# Editing a minibinder against a DUF72 protein from Fodinibius

The target was a DUF72 domain-containing protein from Fodinibius, and the sequence used here may represent just one domain of it.

Its binding site is built from loops, helices and a few strand positions. The target offers aromatic side chains there (W11, Y13, Y46, Y47 and Y188) alongside basic ones (K71, R74, R139 and K166).

Target sequence: MSDLFIGTSGWSYKGWGNFYPKDIPQKDYLKYYIRHFNSVEVNATYYNLPTEKAVRNWKETADDKFHFSVKGHRRITHYNKMKDIDDPLNQYLSRIRRLGESLKTIFWQFPPNFKKNAERLDSFLEKLPEDQQFAFEFRHTSWLDEEVYNLLSDKNAAIVWHSSGKFPNDCTPTADFIYIRFHGLTGYRYNYKKSDLEPWAEIIQKQLEEGQDAQIYFNNPGGNAIESAQMMRNLLS

Starting binder, a helical design of 79 residues: MEDLLRAFAEDIREIKEETEDDEEELADEVSDDFAQAHQAYVVERDVDSEDRRRFIRRMERILERLGIDAEPFRELVLN

Co-folded model of the target and the binder:
Amino acid sequence: MSDLFIGTSGWSYKGWGNFYPKDIPQKDYLKYYIRHFNSVEVNATYYNLPTEKAVRNWKETADDKFHFSVKGHRRITHYNKMKDIDDPLNQYLSRIRRLGESLKTIFWQFPPNFKKNAERLDSFLEKLPEDQQFAFEFRHTSWLDEEVYNLLSDKNAAIVWHSSGKFPNDCTPTADFIYIRFHGLTGYRYNYKKSDLEPWAEIIQKQLEEGQDAQIYFNNPGGNAIESAQMMRNLLS
Amino acid sequence: MEDLLRAFAEDIREIKEETEDDEEELADEVSDDFAQAHQAYVVERDVDSEDRRRFIRRMERILERLGIDAEPFRELVLN
């Protein structure tokens, strides 16, 4: 039986006032969000290694059915681009993995001008713990390549498929789960329509039927991210 | 606050250099970075509306000093 995880990138946007009751404080937003979705993608970790208190709070707020996906730190992905990252990687993993069973996936997003470097990817993959799920979001088309797919598959790491209007996807799975990010077809304020999501729902449904888990996150917070996630969940139900 | 704003300024400079003359790519990258910096500020804090608005204004000033119109990105994180 395949598992489906759907949510948004982040949970704490003020513009989501139709989702959050007006009278709850922002510190209670995650507790409310968890009652409506089974997953969220934490993007703040791009900038900051969260404190132990923050990680403990996330873990304590999550129930046994809620899971986090967590974005890698910019030092690893954007500044160093997987090179000379042993210390920041170890520091990041030691903190984030305190989420324990609530941590589903760590995903690494790379800048759009970072071209394929298979040797560096291979070296980076060797440093990752085998008992953790990882996903890789590349934004240069040179990474959409059989050599890259084989390196990822050897480690059961997912290549991220994404909807952005600018980036081609061949939707080749590289792991026993798929990971999809929806960035808005014209940017962060895009409002996804049902017709935009239906082709994706068909792709996702096929993968679920073939036994792959799916993790799906909407990163259009200036648009209808909450509604998009609900709409996709309905299409897949 | 100050450490996060410094990191934001460094990121935006890097983004500008890496996107060169591609205005669409610049806008996409800045949108993501602006939203992520805002989330990094609020995720571990119990911020009130004025504190949140102050942080946003600081990010806007950084964009403007770097030659980027901040208006398109402000609304990503405000009502």
């Amino acid at each position: 039986m395949s598992d489906l995880f759907i949510g948004t990138s982040g949970w704490s946007y003020k513009g989501w006032g139709n989702f959050y009751p007006k009278d709850i404080p922002q510190k209670d937003y995650l507790k409310y969000y968890i009652r409506h979705f089974n997953s969220v993608e934490v993007n703040a970790t791009y900038y900051n290694l969260p404190t132990e208190k923050a990680v403990r709070n996330w873990k304590e707020t999550a129930d046994d059915k809620f899971h986090f996906s967590v974005k890698g730190h910019r030092r690893i992905t954007h500044y160093n681009k997987m090179k000379d990252i042993d210390d920041p990687l170890n520091q990041y993993l030691s903190r984030i993995r305190r989420l324990g069973e609530s941590l589903k996936t760590i995903f690494w997003q790379f800048p759009p001008n970072f071209k394929k470097n298979a040797e560096r990817l291979d070296s980076f993959l060797e440093k990752l713990p085998e008992d953790q799920q990882f996903a890789f979001e590349f934004r240069h088309t040179s990474w959409l390549d059989e050599e890259v797919y084989n390196l990822l598959s050897d480690k059961n790491a997912a290549i991220v498929w994404h909807s952005s209007g600018k980036f081609p996807n061949d939707c080749t799975p590289t792991a026993d789960f798929i990971y999809i990010r929806f960035h808005g077809l014209t940017g962060y304020r895009y409002n996804y329509k049902k017709s935009d999501l239906e082709p994706w729902a068909e792709i996702i449904q096929k993968q679920l039927e073939e036994g792959q888990d799916a993790q799906i996150y909407f990163n259009n917070p200036g648009g209808n991210a909450i509604e998009s996630a609900q709409m996709m969940r309905n299409l897949l139900s | 606050m100050e450490d996060l704003l410094r990191a934001f300024a460094e990121d935006i400079r890097e983004i500008k250099e890496e996107t060169e003359d591609d205005e669409e790519e610049l806008a996409d990258e800045v949108s993501d970075d602006f939203a992520q910096a805002h989330q990094a500020y609020v995720v571990e804090r119990d911020v009130d509306s004025e504190d949140r608005r102050r942080f946003i204004r600081r990010m806007e000033r950084i964009l403007e000093r770097l030659g980027i119109d901040a208006e398109p990105f402000r609304e990503l994180v405000l009502n």

All structures here were modeled, and every effect on binding is a prediction drawn from them, not a measurement. Each design was compared with its parent, the best design up to that point.

## D32→E

Changing D32→E in the binder's second helix gave a design that outperformed its parent in silico by a large margin. The aspartate had only grazed the target's Q109, R139 and N219. Glutamate formed salt bridges with the target's K71 and R139, hydrogen-bonded to Y188 and N219, and rested against Y188.

Both side chains carry the same charge, so the likely difference was reach: an extra methylene brought the carboxylate up to the basic groups. This design became the parent.

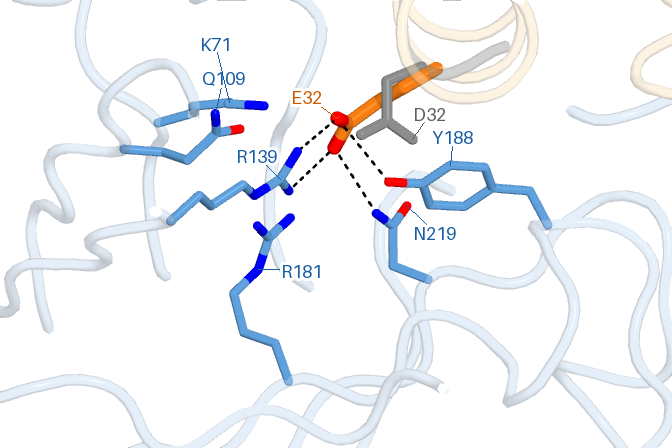
D32→E near the target's K71, R139, Y188 and N219, with the old side chain in gray, the new one in orange and target residues in blue. Here and below, any dashes link polar atoms that lie close in one sampled model; some don't hold up in repeat predictions, and the text doesn't count them.

## Q39→E

With Q39→E, farther along the same helix, the design again outperformed its parent in silico. Glutamine had hydrogen-bonded to the backbone of the target's W11 and S12. Glutamate turned to the backbone of the target's N43 and A44 instead. Elsewhere, binder E10 gained a salt bridge with target R74, while binder E18 lost one with target K81.

A carboxylate is a good acceptor for backbone NH groups, which may explain the gain, although its exact partners shifted in later models. The edit was kept.

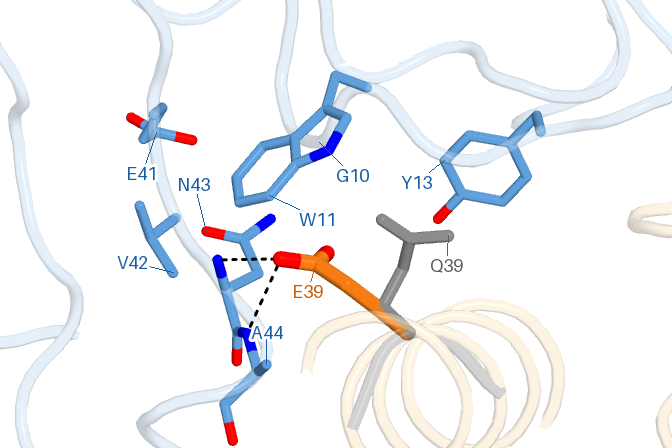
Q39→E among the target's G10, W11, Y13, N43 and A44.

## D11→Y

D11→Y, in the first helix, underperformed badly in silico. Aspartate had sat within a polar network, hydrogen-bonding to the target's Y46, Y47 and Y79 and pairing with R74. Tyrosine leaned on the target's Y46 and H78 and hydrogen-bonded to H78, but reproduced none of those polar links. Binder E10 also lost its bridge to target R74.

A bulky neutral ring was apparently a poor substitute for a compact acid here, and D11 stayed.

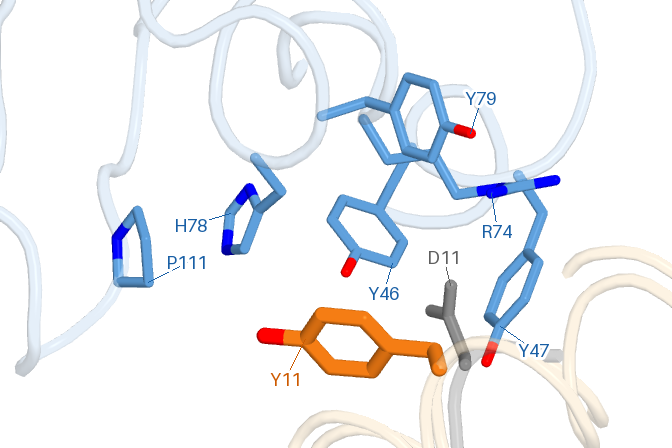
D11→Y beside the target's Y46, Y47, R74, H78 and Y79.

## E32→Y + Q36→L + E75→Y + L78→Y

In silico, the combination E32→Y + Q36→L + E75→Y + L78→Y heavily underperformed the parent. Tyrosine at binder position 32 hydrogen-bonded to the target's N43 and N219 but gave up the salt bridges with K71 and R139. Leucine at 36 still lay against the target's Y46 and Y47, without glutamine's hydrogen bond to K71. In the fourth helix, binder Y75 traded a salt bridge with target R189 for contact with G222, and binder Y78 stayed peripheral.

Removing polar partners from the target's K71 and R139 is a plausible cause, but no single edit could be blamed. All were dropped.

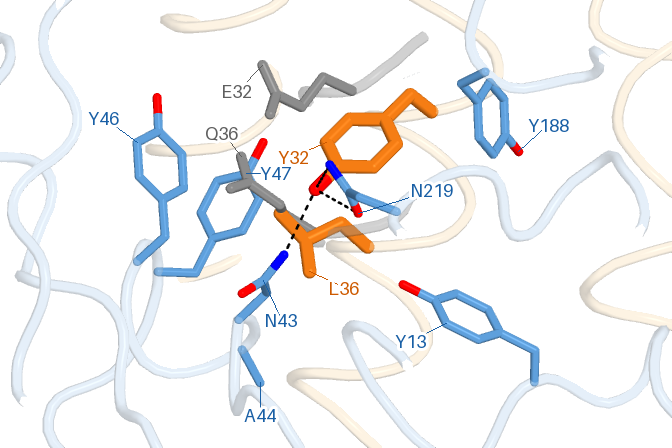
E32→Y and Q36→L with the target's N43, Y46, Y47, Y188 and N219.

## D46→E

The loop edit D46→E left the design about level with its parent in silico. Aspartate had rested against the target's K27, whereas glutamate only brushed it. Extra length found no new partner at this position, and the parent was retained.

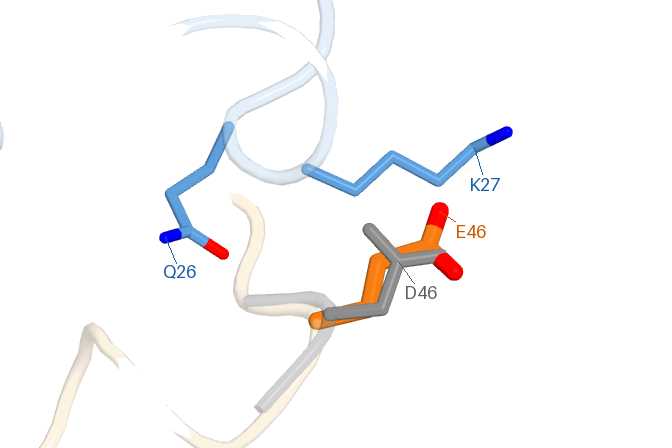
D46→E next to the target's Q26 and K27.

## D28→N + H38→Y + F73→M

Together, D28→N + H38→Y + F73→M roughly matched the parent in silico. Asparagine at binder position 28 gave up a salt bridge with target K166. Tyrosine at 38 lay against the target's Y13 and hydrogen-bonded to Q26, where histidine had made only glancing contact. Neither residue at binder position 73 engaged the target consistently.

Gains and losses may have canceled, or each may have been small. The set was not adopted.

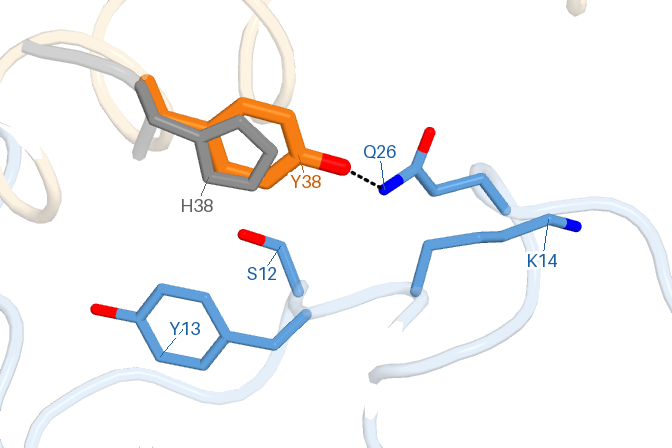
H38→Y beside the target's S12, Y13, K14 and Q26.

## E24→P

Placing proline near the start of the second helix, E24→P, produced a design that underperformed severely in silico. Glutamate had formed a salt bridge with target K166. The variant could not be placed on the target with any confidence, so there were no reliable new contacts to read.

Proline removes both the charge and a backbone NH, and it may have disturbed the helix, but the cause remained unresolved. The binder kept E24.

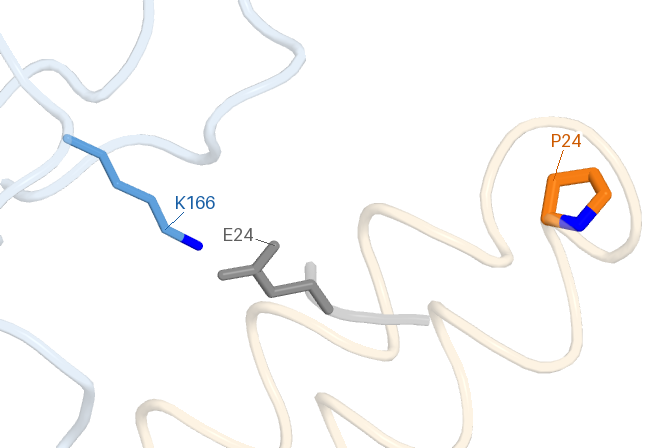
E24→P near the target's K166, with the variant laid onto the earlier design's pose.

## E23→P + D33→M + H38→Y + L76→T

The design carrying E23→P + D33→M + H38→Y + L76→T outperformed its parent in silico. Binder position 23 had no stable target contact before or after. Methionine at 33 lost aspartate's hydrogen bond to target Y47 and touched that area only lightly. Binder Y38 again met the target's Y13 and Q26, while the change to threonine at 76 moved that position's contact from target Y188 to P221.

The contacts did not single out a cause, and H38→Y had already appeared in a design that made no headway. All four edits were carried forward.

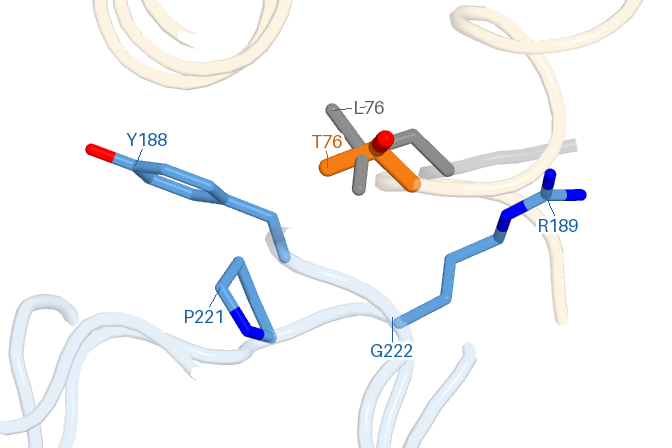
L76→T with the target's Y188, R189, P221 and G222.

## D28→N + A35→F + N79→G

Next came D28→N + A35→F + N79→G, which outperformed the new parent in silico. Alanine at binder position 35 had touched only the target's Y13, but phenylalanine spanned Y13, Y188 and P221. Binder N28 again lost the bridge to target K166, though binder D22 now formed one. The binder's last residue remained marginal as glycine.

An aromatic ring nestling among tyrosines and a proline is an appealing explanation, but A35→F was never tested alone. This design became the parent.

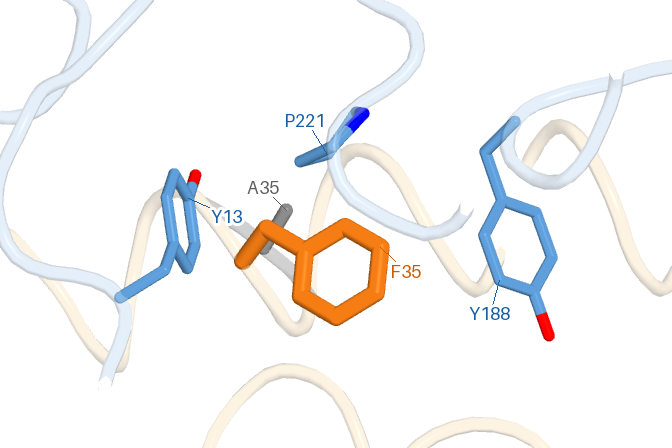
A35→F among the target's Y13, Y188 and P221.

## A7→R + E14→F + E39→R + R52→M

A7→R + E14→F + E39→R + R52→M underperformed by a wide margin in silico. Binder R7 hydrogen-bonded to the target's Y47 backbone and N48, but brought a positive charge close to R74. Binder R39 found the target's S9 and N43 while losing glutamate's hydrogen bonds to W11 and S12. Binder F14 gained packing with the target's H78, Y79 and P111. Methionine at 52 removed a like-charge pairing with target K14, along with a hydrogen bond to Q26.

Charge repulsion at position 7 and charge reversal at 39 were reasonable suspects, though neither was isolated. None of the edits was kept.

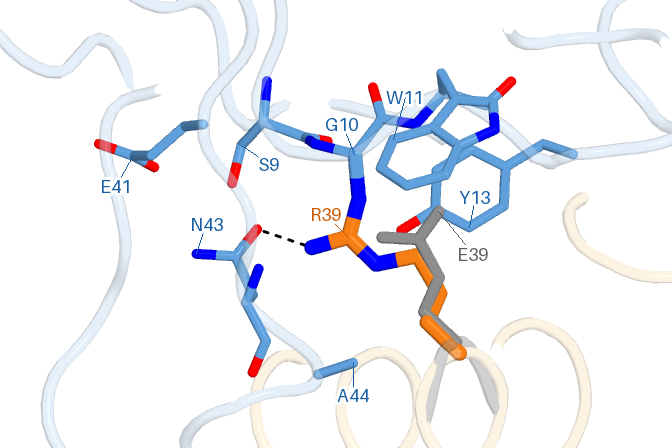
E39→R amid the target's S9, G10, W11, Y13, N43 and A44.

## A7→D

On its own, A7→D made no clear difference in silico. Aspartate preserved alanine's contacts with the target's Y47 and R74 and added a salt bridge to R74. That arginine was already paired with binder E10 and D11, so another acid may have had little to offer. Alanine stayed.

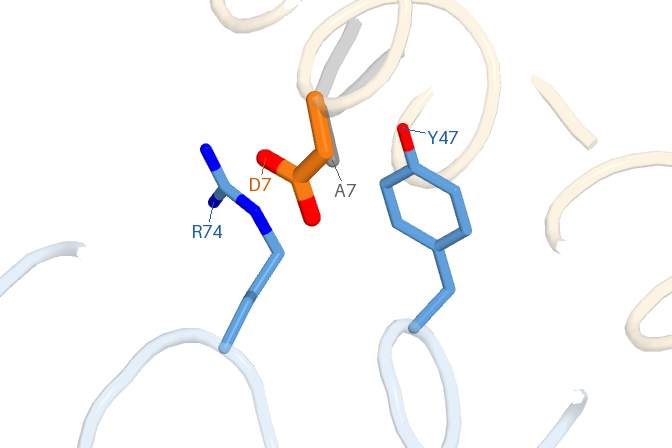
A7→D beside the target's Y47 and R74.

## D3→R + A7→D + V43→L

The trio D3→R + A7→D + V43→L performed much like the parent in silico. Binder R3 hydrogen-bonded to the target's Y47 backbone and N48, where aspartate had made no lasting contact. Binder D7 again paired with target R74, and leucine at 43 sat against target W11 just as valine had.

Meanwhile, binder D46 lost its hold on target K27. The added polar contacts brought no net predicted benefit, and the parent was unchanged.

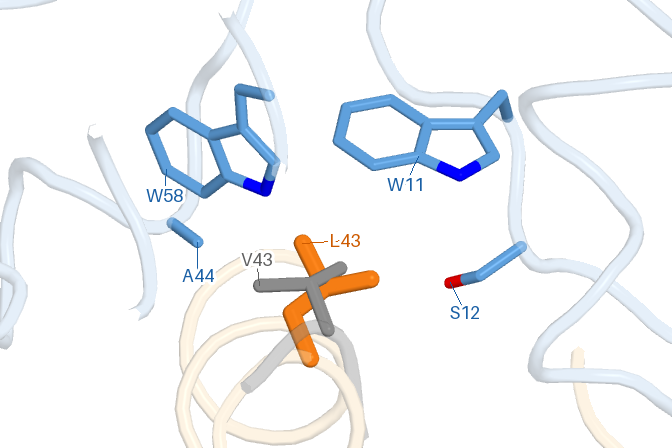
V43→L with the target's W11, S12, A44 and W58.

## D3→R

Tested alone, D3→R also tied with the parent in silico. This time arginine, like aspartate, made no consistent contact with the target, suggesting that its hydrogen bonds in the previous design were not dependable. The edit was not retained.

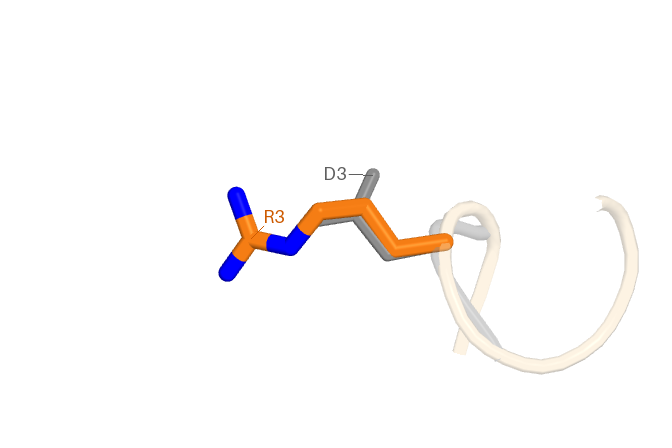
D3→R, with no target residue close enough to be drawn.

## P72→G

P72→G, in the fourth helix, neither outperformed nor underperformed in silico. Both residues hydrogen-bonded to target Y188 through the binder's backbone, an interaction that evidently did not need the proline ring. Proline stayed.

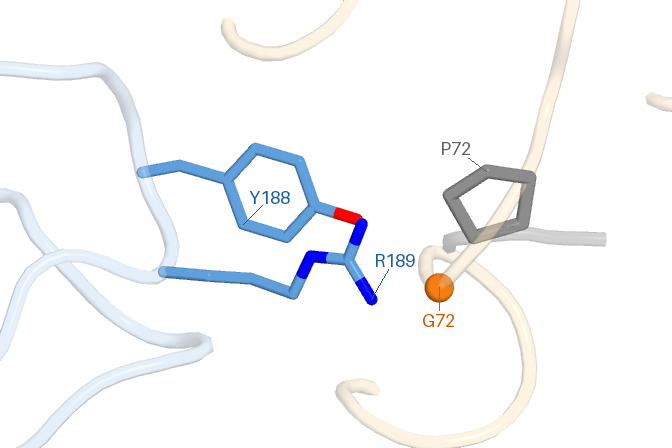
P72→G near the target's Y188 and R189.

## S49→D

After S49→D in the third helix, the in silico result was essentially unchanged. Neither serine nor aspartate held a contact with the target, so the added charge had no obvious partner. The edit was left out.

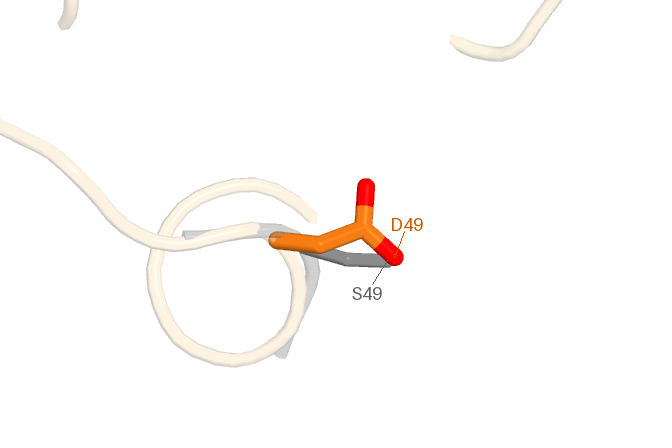
S49→D, with no target residue near enough to be shown.

## The final design

The best design overall was the one completed by D28→N + A35→F + N79→G. It also carried D32→E, Q39→E and E23→P + D33→M + H38→Y + L76→T. It far outperformed the starting binder in silico, and its interface was predicted with confidence.

Final sequence: MEDLLRAFAEDIREIKEETEDDPEELANEVSEMFFQAYEAYVVERDVDSEDRRRFIRRMERILERLGIDAEPFRETVLG

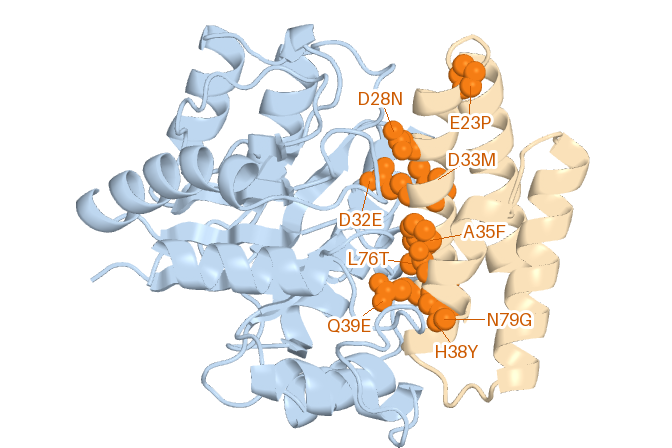
The whole final complex, with the target in pale blue, the binder in pale orange and side chains that differ from the start as orange spheres.

## What this target wants from a binder

The predictions favored well-placed acids, and single edits gave the clearest evidence for three of them. Binder position 32 was best served by glutamate, long enough to reach the target's K71 and R139. Position 11 favored aspartate over tyrosine beside the target's Y46, Y47 and R74. Position 39 favored glutamate, which in the final model hydrogen-bonded to the backbone of the target's W11 and S12.

Around these, the best model used packing. Binder L4, A7, F8 and A37 surrounded target Y47, binder F35 lay among the target's Y13, Y188 and P221, and binder Y38 met target Y13. Binder Q36 combined packing with a hydrogen bond to target K71. Support for these choices was weaker, coming from grouped edits or from contacts alone.

The predictions argued against tyrosine at binder position 11 and proline at 24. Less directly, they discouraged removing the polar partners of target K71, placing positive charge beside target R74, or reversing the charge at binder position 39. The single edits at binder positions 3, 46, 49 and 72 changed little, as did another acid at 7, so an extra modeled contact was not in itself a sign of a better design.